Designing a nanobody against the UPF0102 protein CHAB381_0216

The target is the UPF0102 protein CHAB381_0216 from Campylobacter hominis, possibly a single domain of it: MGLKEYKFGFESENIAVKFLKSHGYEILERNFHSRFGEIDIIAKKDEILHFIEVKATSKNYETAYRITSYKFSKILKTIKFYITKKQNETDFQVDFIGINKEKISFIENISL

The starting nanobody, numbered sequentially along the chain and not by an antibody scheme: QVQLVESGGGLVQSGDSLRLSCTASGRSTGIFLMGWYRQAPGKRRELVADIDDGGSTDYADSVKGRFTISRDNTKDTVYLQMNSLKPEDTAVYYCNALSASLSHLYWGKGTQVTVSS

In silico complex, binder last:
């Protein structure tokens, strides 16, 4: 059970990393963890930090992404922890990458 | 731009209390998290306390039960009540604020707290 989900998530994250690299993103971290939550991918492009959530499924997720306020607050707390640790005052944004089989959906700046 | 102004630091004796305050001014919209970090000489900056716009708090283990963070969202002001101060609380205390709408983390210049035995 857990192993199957682990392999599926790992493969999807690798696909997302390849996509980001091919679009000029520098990958800084994968699976960054804090006591508040986890960020799947942290990347940089054009001096902007991107905190990216990757979701993969065999199901169709047409309403692609709705972050609950609770999950978004956890992401923001983890972002603050990361930025504080790196002493970085650079702008950031939260992005989403959905992977549905062979289809990749990249939704930028879901924080607003 | 958001500017953070701290006040309330000083020199006190062990067992005393201090109250720090920090006000966000300027384009201080969308402030989600406000908090306090401290840095003692030769040490890394460490979390003291955080509070979100809904009042949820988080504290460092070393200050639990002695320090209380609170927030006034109408004034964009965060407070740190520091009771039962110890010499190991000596540090520069920094206010910070995370703006979700501006997607930026702001820092104050810090205020010195010195606790003598």
């Amino acid at each position: 059970m857990g192993l199957k989900e682990y392999k599926f998530g790992f493969e999807s994250e690798n696909i997302a990393v390849k996509f980001l690299k091919s679009h000029g993103y520098e990958i800084l971290e994968r699976n960054f963890h804090s006591r508040f939550g986890e960020i799947d991918i942290i990347a940089k492009k054009d001096e902007i930090l991107h905190f990216i959530e990757v979701k993969a499924t065999s199901k169709n997720y047409e309403t692609a992404y709705r972050i609950t306020s609770y999950k978004f607050s956890k992401i923001l707390k983890t972002i603050k922890f990361y930025i504080t640790k790196k002493q970085n005052e650079t702008d950031f944004q939260v992005d989403f990458i959905g992977i549905n089989k062979e289809k990749i959906s990249f939704i930028e700046n879901i924080s607003l | 731009q958001v500017q953070l102004v701290e006040s309330g630091g000083g020199l006190v004796q062990s067992g005393d209390s201090l109250r720090l305050s920090c006000t966000a001014s300027g384009r201080s919209t969308g402030i989600f998290l406000m908090g306090w970090y401290r840095q003692a000489p030769g040490k890394r900056r460490e979390l003291v306390a955080d509070i979100d716009d809904g009042g949820s708090t988080d504290y460092a283990d070393s200050v639990k039960g002695r320090f209380t963070i609170s927030r006034d969202n109408t004034k964009d002001t965060v407070y740190l009540q520091m009771n039962s101060l110890k010499p190991e609380d000596t540090a520069v205390y920094y206010c910070n604020a995370l703006s979700a709408s501006l997607s930026h983390l702001y820092w104050g210049k810090g205020t010195q707290v010195t606790v003598s035995s």

All structures and binding outcomes here are computed predictions, with no experimental measurements behind them.

Step 1. The mutation is A100G, in the binder's CDR3, where alanine only grazes target L76. Predicted binding holds steady versus the starting design, which remains the working design. The glycine forms a backbone hydrogen bond with target L112, but binder D52 loses its salt bridge to target K77 and binder S103 loses part of its hold on target F92. The gains and losses may simply cancel.

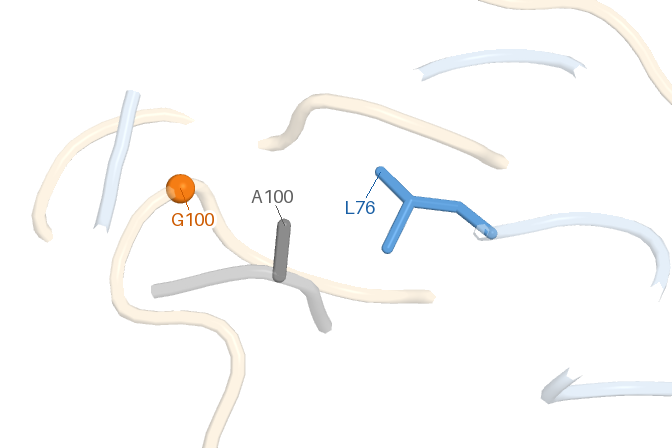
A100G near target L76, with the old side chain in gray, the new one in orange and target residues in blue. Each close-up shows one of several predicted models, with close polar atoms joined by dashes; the description keeps to bonds found in a majority of the models.

Step 2. S103Q replaces a CDR3 serine that lies against target F92, a strand residue, and hydrogen-bonds to its backbone. The binder bearing S103Q is predicted to engage the target more tightly than the working design does. Glutamine keeps those contacts and adds a hydrogen bond to target N109, probably because its longer side chain carries a polar group farther out. S103Q is carried forward.

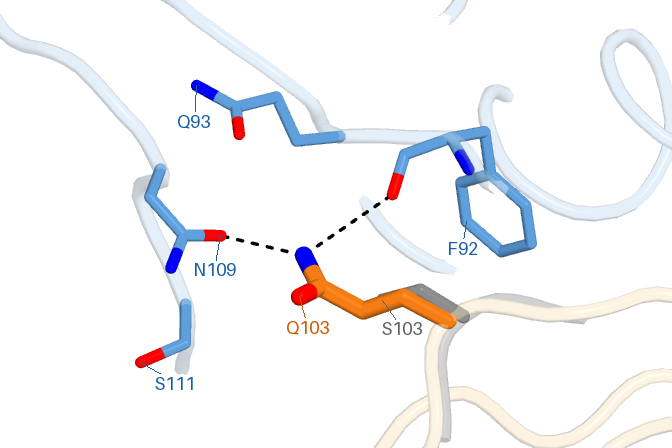
S103Q with target F92, Q93, N109 and S111.

Step 3. D58T+Q103S restores the serine and changes a CDR2 aspartate that forms a salt bridge with target R35 and rests against target F36. This binder is expected to stick to the target worse than the working design. Threonine still touches F36 but has no charge to offer R35, and serine gives up the bond to target N109. Undoing step 2 could account for the decline, so the cost of D58T itself is unknown.

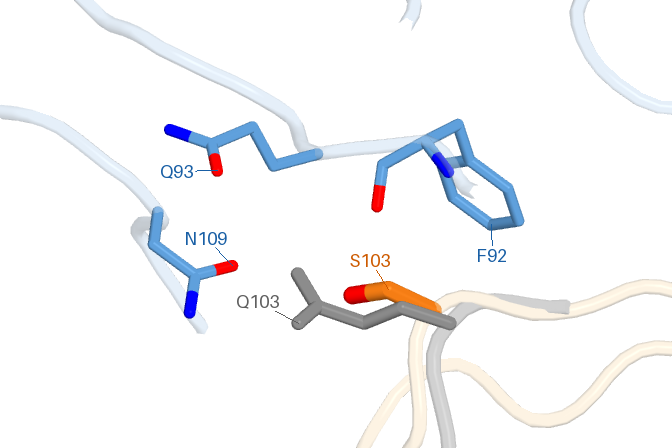
Q103S with target F92, Q93 and N109.

Step 4. In M34W+L105F, the CDR1 methionine has only marginal contact with target K80, while the CDR3 leucine sits against K80 and I83 on the target helix. As modeled, the pair impairs binding. Tryptophan remains peripheral, and phenylalanine keeps the leucine's contacts while adding a backbone hydrogen bond to target T90. Binder D58 slips off target F36. Either larger ring may be hard to accommodate, but the contacts do not identify a cause.

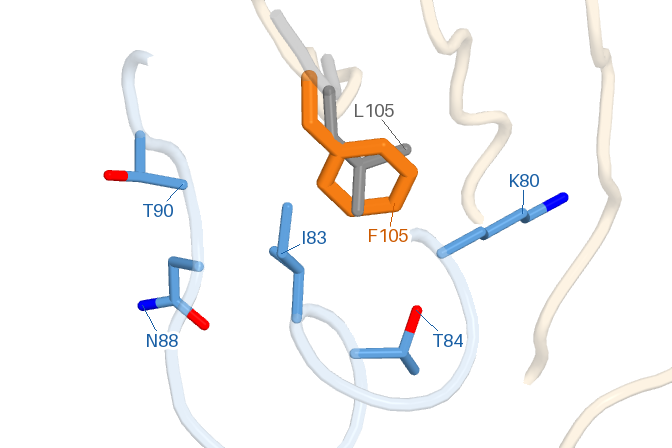
L105F with target K80, I83, T84, N88 and T90.

Step 5. The binder is changed by F32L, at a CDR1 phenylalanine lying on target S73, L76 and K77. What follows is a predicted impairment of binding. Leucine touches target F72 and L76 instead, and binder D58 trades its salt bridge with target R35 for one with K77. A smaller, branched side chain probably cannot seat the loop on the helix as the flat ring does.

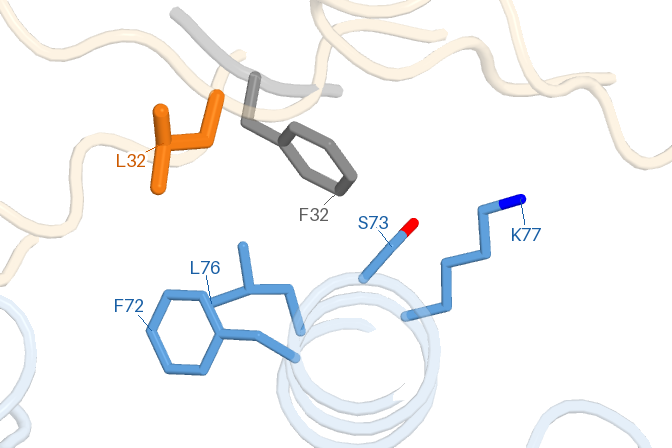
F32L with target F72, S73, L76 and K77.

Step 6. S56K changes a CDR2 serine at the fringe of target K77. Computed binding holds steady, and the working design is kept. The new lysine puts a positive charge near that of K77, which should be unfavorable, but flexible side chains at the edge of an interface can presumably turn toward water at little cost.

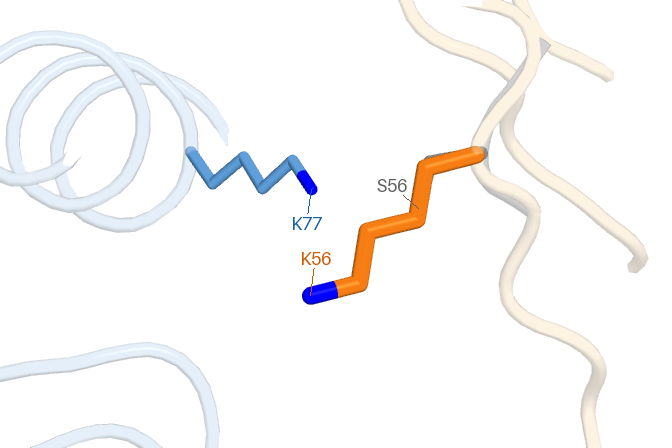
S56K beside target K77.

Step 7. F32M again replaces the binder's ring on target S73, L76 and K77. This variant is predicted to engage the target less tightly than the working design does. Like leucine, methionine settles on target F72 and L76, and the salt bridge from binder D58 to target R35 disappears. Both replacements are hydrophobic, which suggests that this position also needs the size or shape of the ring.

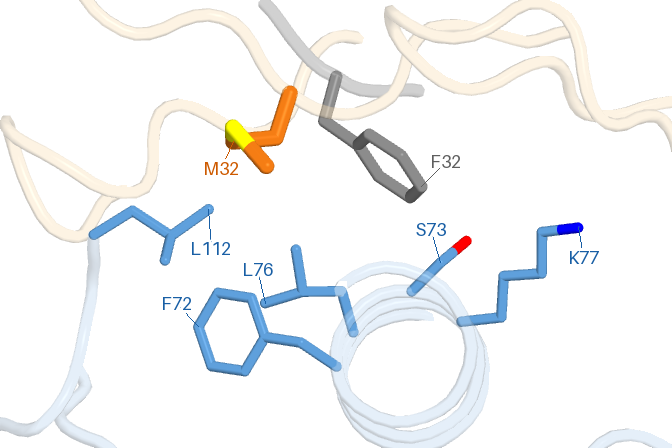
F32M with target F72, S73, L76, K77 and L112.

Step 8. L33M alters the neighboring CDR1 residue, which rests on target K77 and K80. The binder bearing it is expected to stick better than the working design. Methionine touches the same lysines, while binder Y37, in the framework, switches from leaning on K80 to hydrogen-bonding with it, and binder D58 leaves target F36. An unbranched side chain may fit more easily along the hydrocarbon stems of the lysines. L33M joins S103Q in the working design.

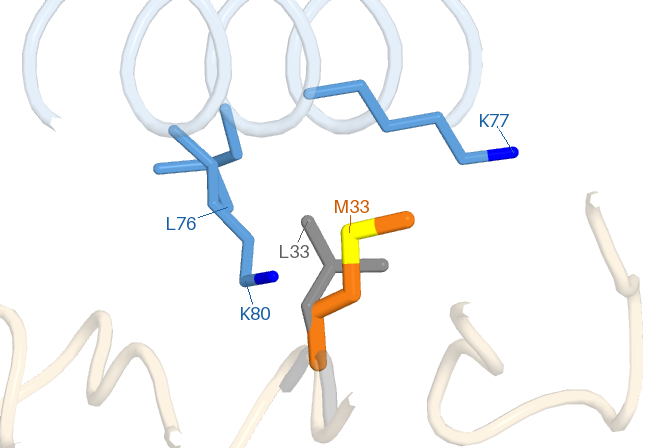
L33M with target L76, K77 and K80.

Step 9. S56D puts a negative charge in place of the binder serine that skims target K77. In the model it appears to leave binding unaffected, and it is not retained. The aspartate makes no closer contact than serine did. With neither charge making a difference, position 56 seems to contribute little.

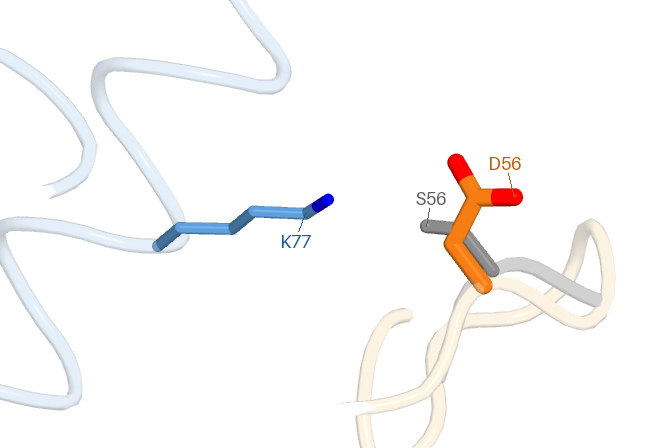
S56D beside target K77.

Step 10. The binder is changed by D50P, at the CDR2 aspartate that forms a salt bridge with target K80. The predicted result is a severe impairment. No reliable bound arrangement emerges, so new contacts cannot be described. Proline removes the charge and also constrains the backbone, and either effect could matter.

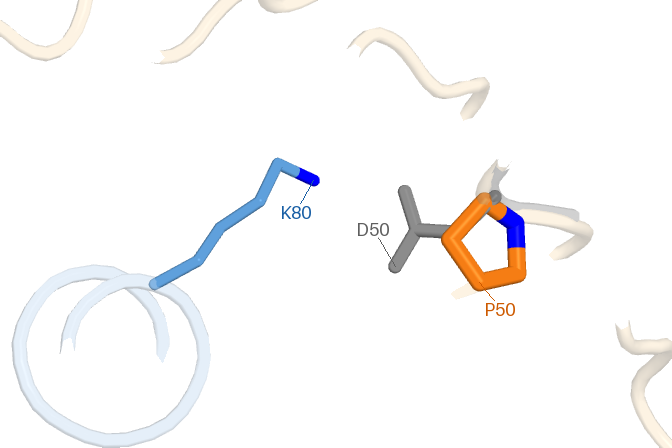
D50P near target K80, with the variant laid onto the earlier design's pose.

Step 11. D50E+L98N lengthens the binder's acidic partner for target K80 and replaces a CDR3 leucine that touches target L76, K80 and F92. Predicted binding deteriorates sharply. Glutamate keeps the salt bridge, and asparagine touches L76 and hydrogen-bonds to K80, but it leaves F92. The binder shifts, and its M33 and Y37 lose their packing and hydrogen bond to K80, respectively. The longer acid may misplace the binder, or the amide may suit the hydrophobic patch poorly; this step cannot separate the two.

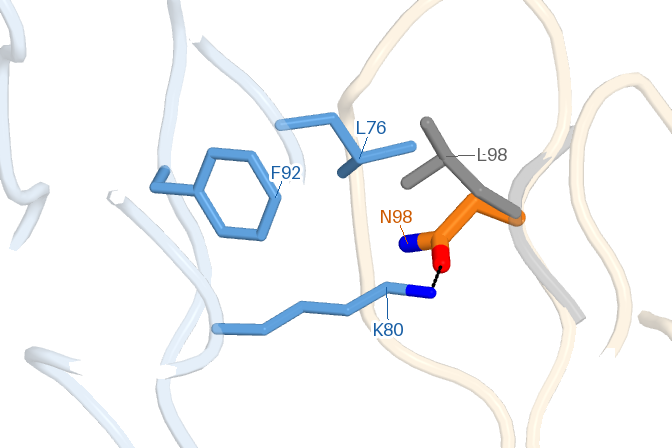
L98N with target L76, K80 and F92, with the old binder laid onto the new pose.

Step 12. G35Q adds a side chain at a CDR1 glycine that lies just within reach of target K80. This binder is predicted to engage the target far less tightly than the working design does, and the model cannot place it with confidence. A plausible reading is that glycine leaves room for K80 and the binder residues around it, and glutamine crowds that space.

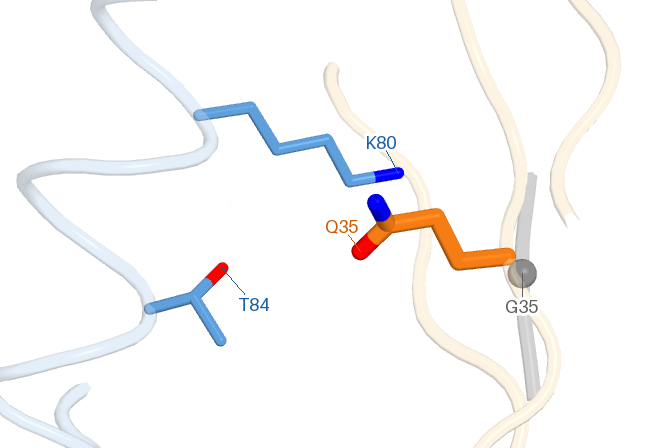
G35Q with target K80 and T84.

Step 13. D53I+S56D combines two CDR2 mutations, at an aspartate with no lasting target contact and at the serine bordering target K77. The variant is expected to stick as well as the working design, which stays in place. Isoleucine finds no steady partner, while D56 now forms a salt bridge with K77. An exposed ion pair may gain little over the same charges surrounded by water.

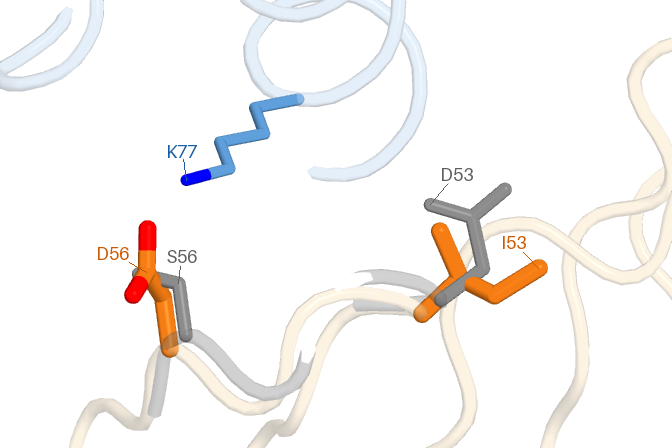
D53I+S56D with target K77.

Step 14. D53I+A100V pairs the same CDR2 mutation with a change to the CDR3 alanine, which in the working design rests on target L76. The modeled effect is impaired binding. Isoleucine again stays clear of the target, and valine still touches L76. However, binder F32 leaves target K77, binder L98 leaves target K80, and binder Y37 loses its hydrogen bond to K80. Since D53I was tolerated in step 13, the bulkier valine is the likelier cause, though it is not tested alone.

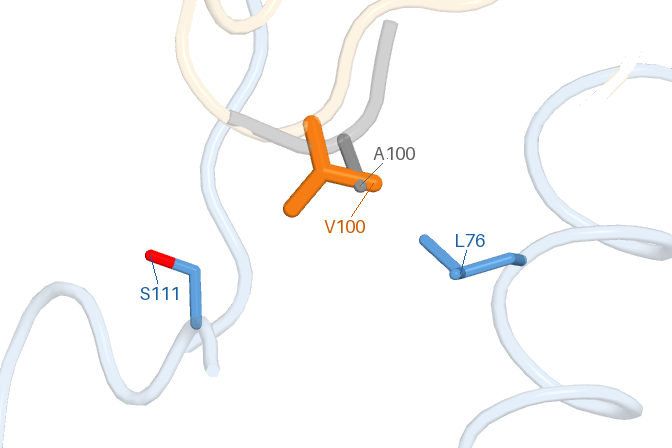
A100V with target L76 and S111.

Step 15. The binder is changed by L98Y+S101T in CDR3, where the leucine contacts target L76, K80 and F92 and the serine has no consistent partner. What follows is a predicted enhancement of binding. Tyrosine lies against target F72, L76 and F92, while threonine makes no steady contact. The binder shifts, so its F32 leaves target K77 and reaches S69, F72 and L112, and its M33 and Y37 loosen their hold on target K80. Broader aromatic packing is a likely explanation, although threonine could also shape the loop. Both mutations enter the working design.

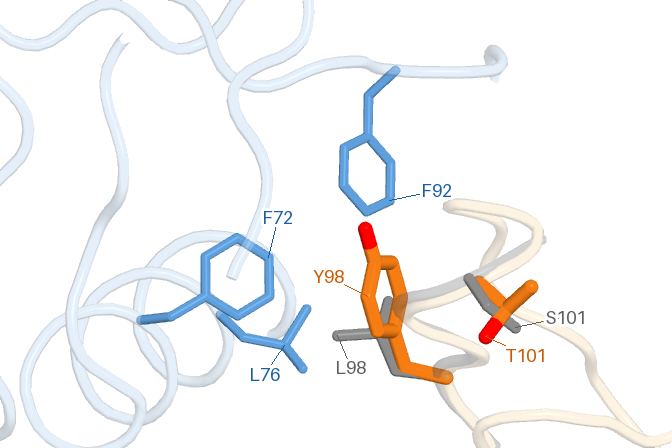
L98Y+S101T with target F72, L76 and F92, with the old binder laid onto the new pose.

Step 16. Y59S+N96S changes a CDR2 tyrosine whose backbone hydrogen-bonds to target R35 and a CDR3 asparagine that hydrogen-bonds to target K80. Computed binding deteriorates greatly. S59 keeps the backbone bond, but S96 scarcely reaches K80, and a new salt bridge from binder D50 to target K77 does not compensate. The lost bond to K80 is a natural suspect, though the tyrosine ring may also support the binder's own structure.

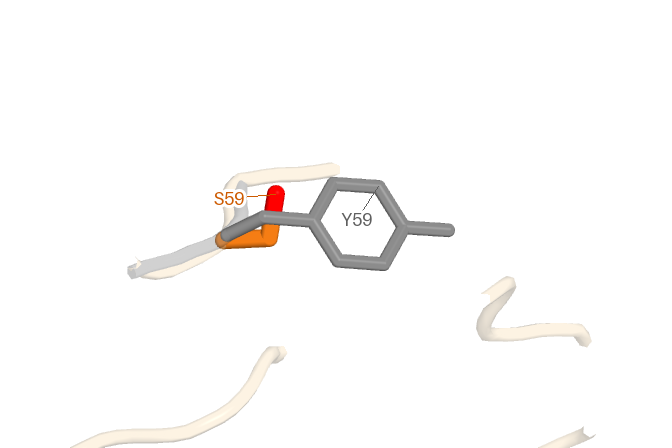
Y59S, with no target residue close enough to be drawn.

Step 17. D50G removes the binder side chain that pairs with target K80. This variant is predicted to engage the target far less tightly than the working design does, and it yields no trustworthy complex. Glycine and proline have opposite effects on backbone freedom, so their shared outcome points to the missing aspartate. Step 11 cautions that keeping the salt bridge does not by itself guarantee a good fit.

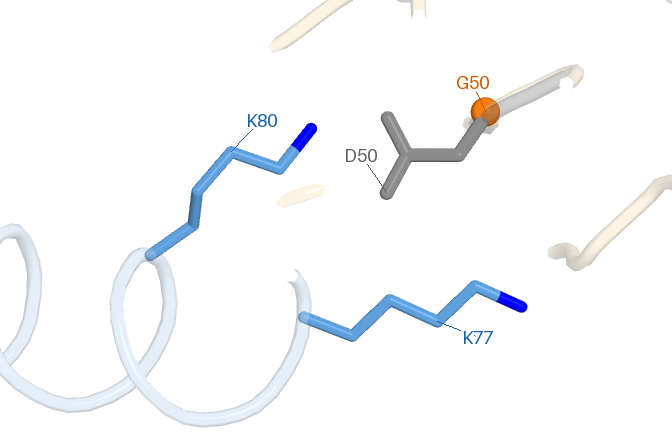
D50G near target K77 and K80, with the variant laid onto the earlier design's pose.

Step 18. M33I+D58Q replaces the binder methionine, now lying along target S73, L76 and K77, and the aspartate that contacts target R35 and F36. The variant is expected to stick far worse than the working design, and its position on the target is uncertain. Isoleucine branches close to the backbone and may fit the helix poorly, while glutamine cannot form a salt bridge with R35. Either or both could be responsible.

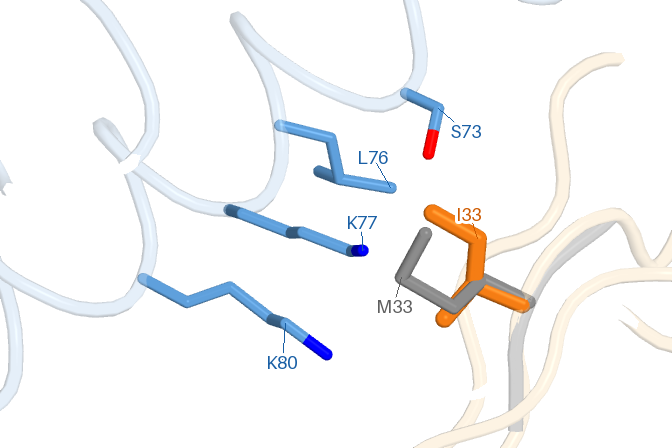
M33I near target S73, L76, K77 and K80, with the variant laid onto the earlier design's pose.

The best design overall comes from step 15 and carries L33M+L98Y+S101T+S103Q. It is predicted to bind far better than the starting nanobody, and its interface is modeled with confidence.

Its sequence is: QVQLVESGGGLVQSGDSLRLSCTASGRSTGIFMMGWYRQAPGKRRELVADIDDGGSTDYADSVKGRFTISRDNTKDTVYLQMNSLKPEDTAVYYCNAYSATLQHLYWGKGTQVTVSS

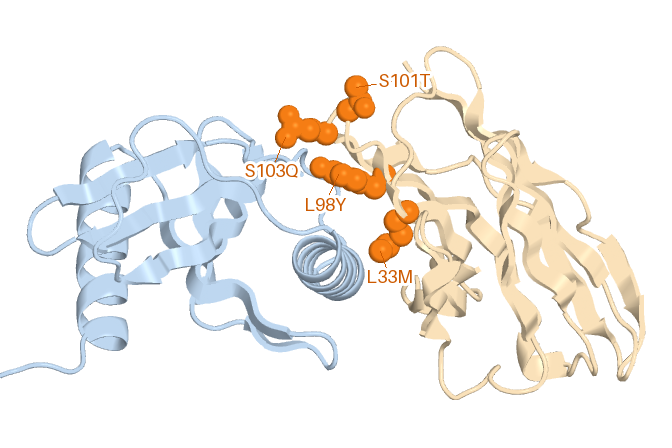
The final complex, with the target in pale blue, the binder in pale orange and side chains that differ from the start as orange spheres.

The predictions favor a binder that covers the target's helical face with hydrophobic side chains of the appropriate shape. Binder F32 and Y98 bring aromatic rings to the patch around target F72 and L76, with Y98 extending to F92. At binder position 33, flexible methionine is preferred to leucine.

Target K80 appears to be the main polar anchor. The favored arrangement gives it binder D50 for a salt bridge and N96 for a hydrogen bond, with Y37 and L105 alongside and G35 leaving room. Farther out, binder Q103 hydrogen-bonds to target N109 and I110, and binder D58 pairs with target R35. Framework residues also take part, with binder W107 on target T84 and binder R45 paired with target E89, although neither is varied here.

The predictions argue against replacing the binder's ring at 32 with leucine or methionine, filling the space at 35, or removing the aspartate at 50. Combinations that add bulk at 34 and 105 or at 100, or that put shorter polar residues at 96 or 98, also fare worse, with the individual causes unresolved. Changes of charge at binder positions 53 and 56 offer no predicted gain.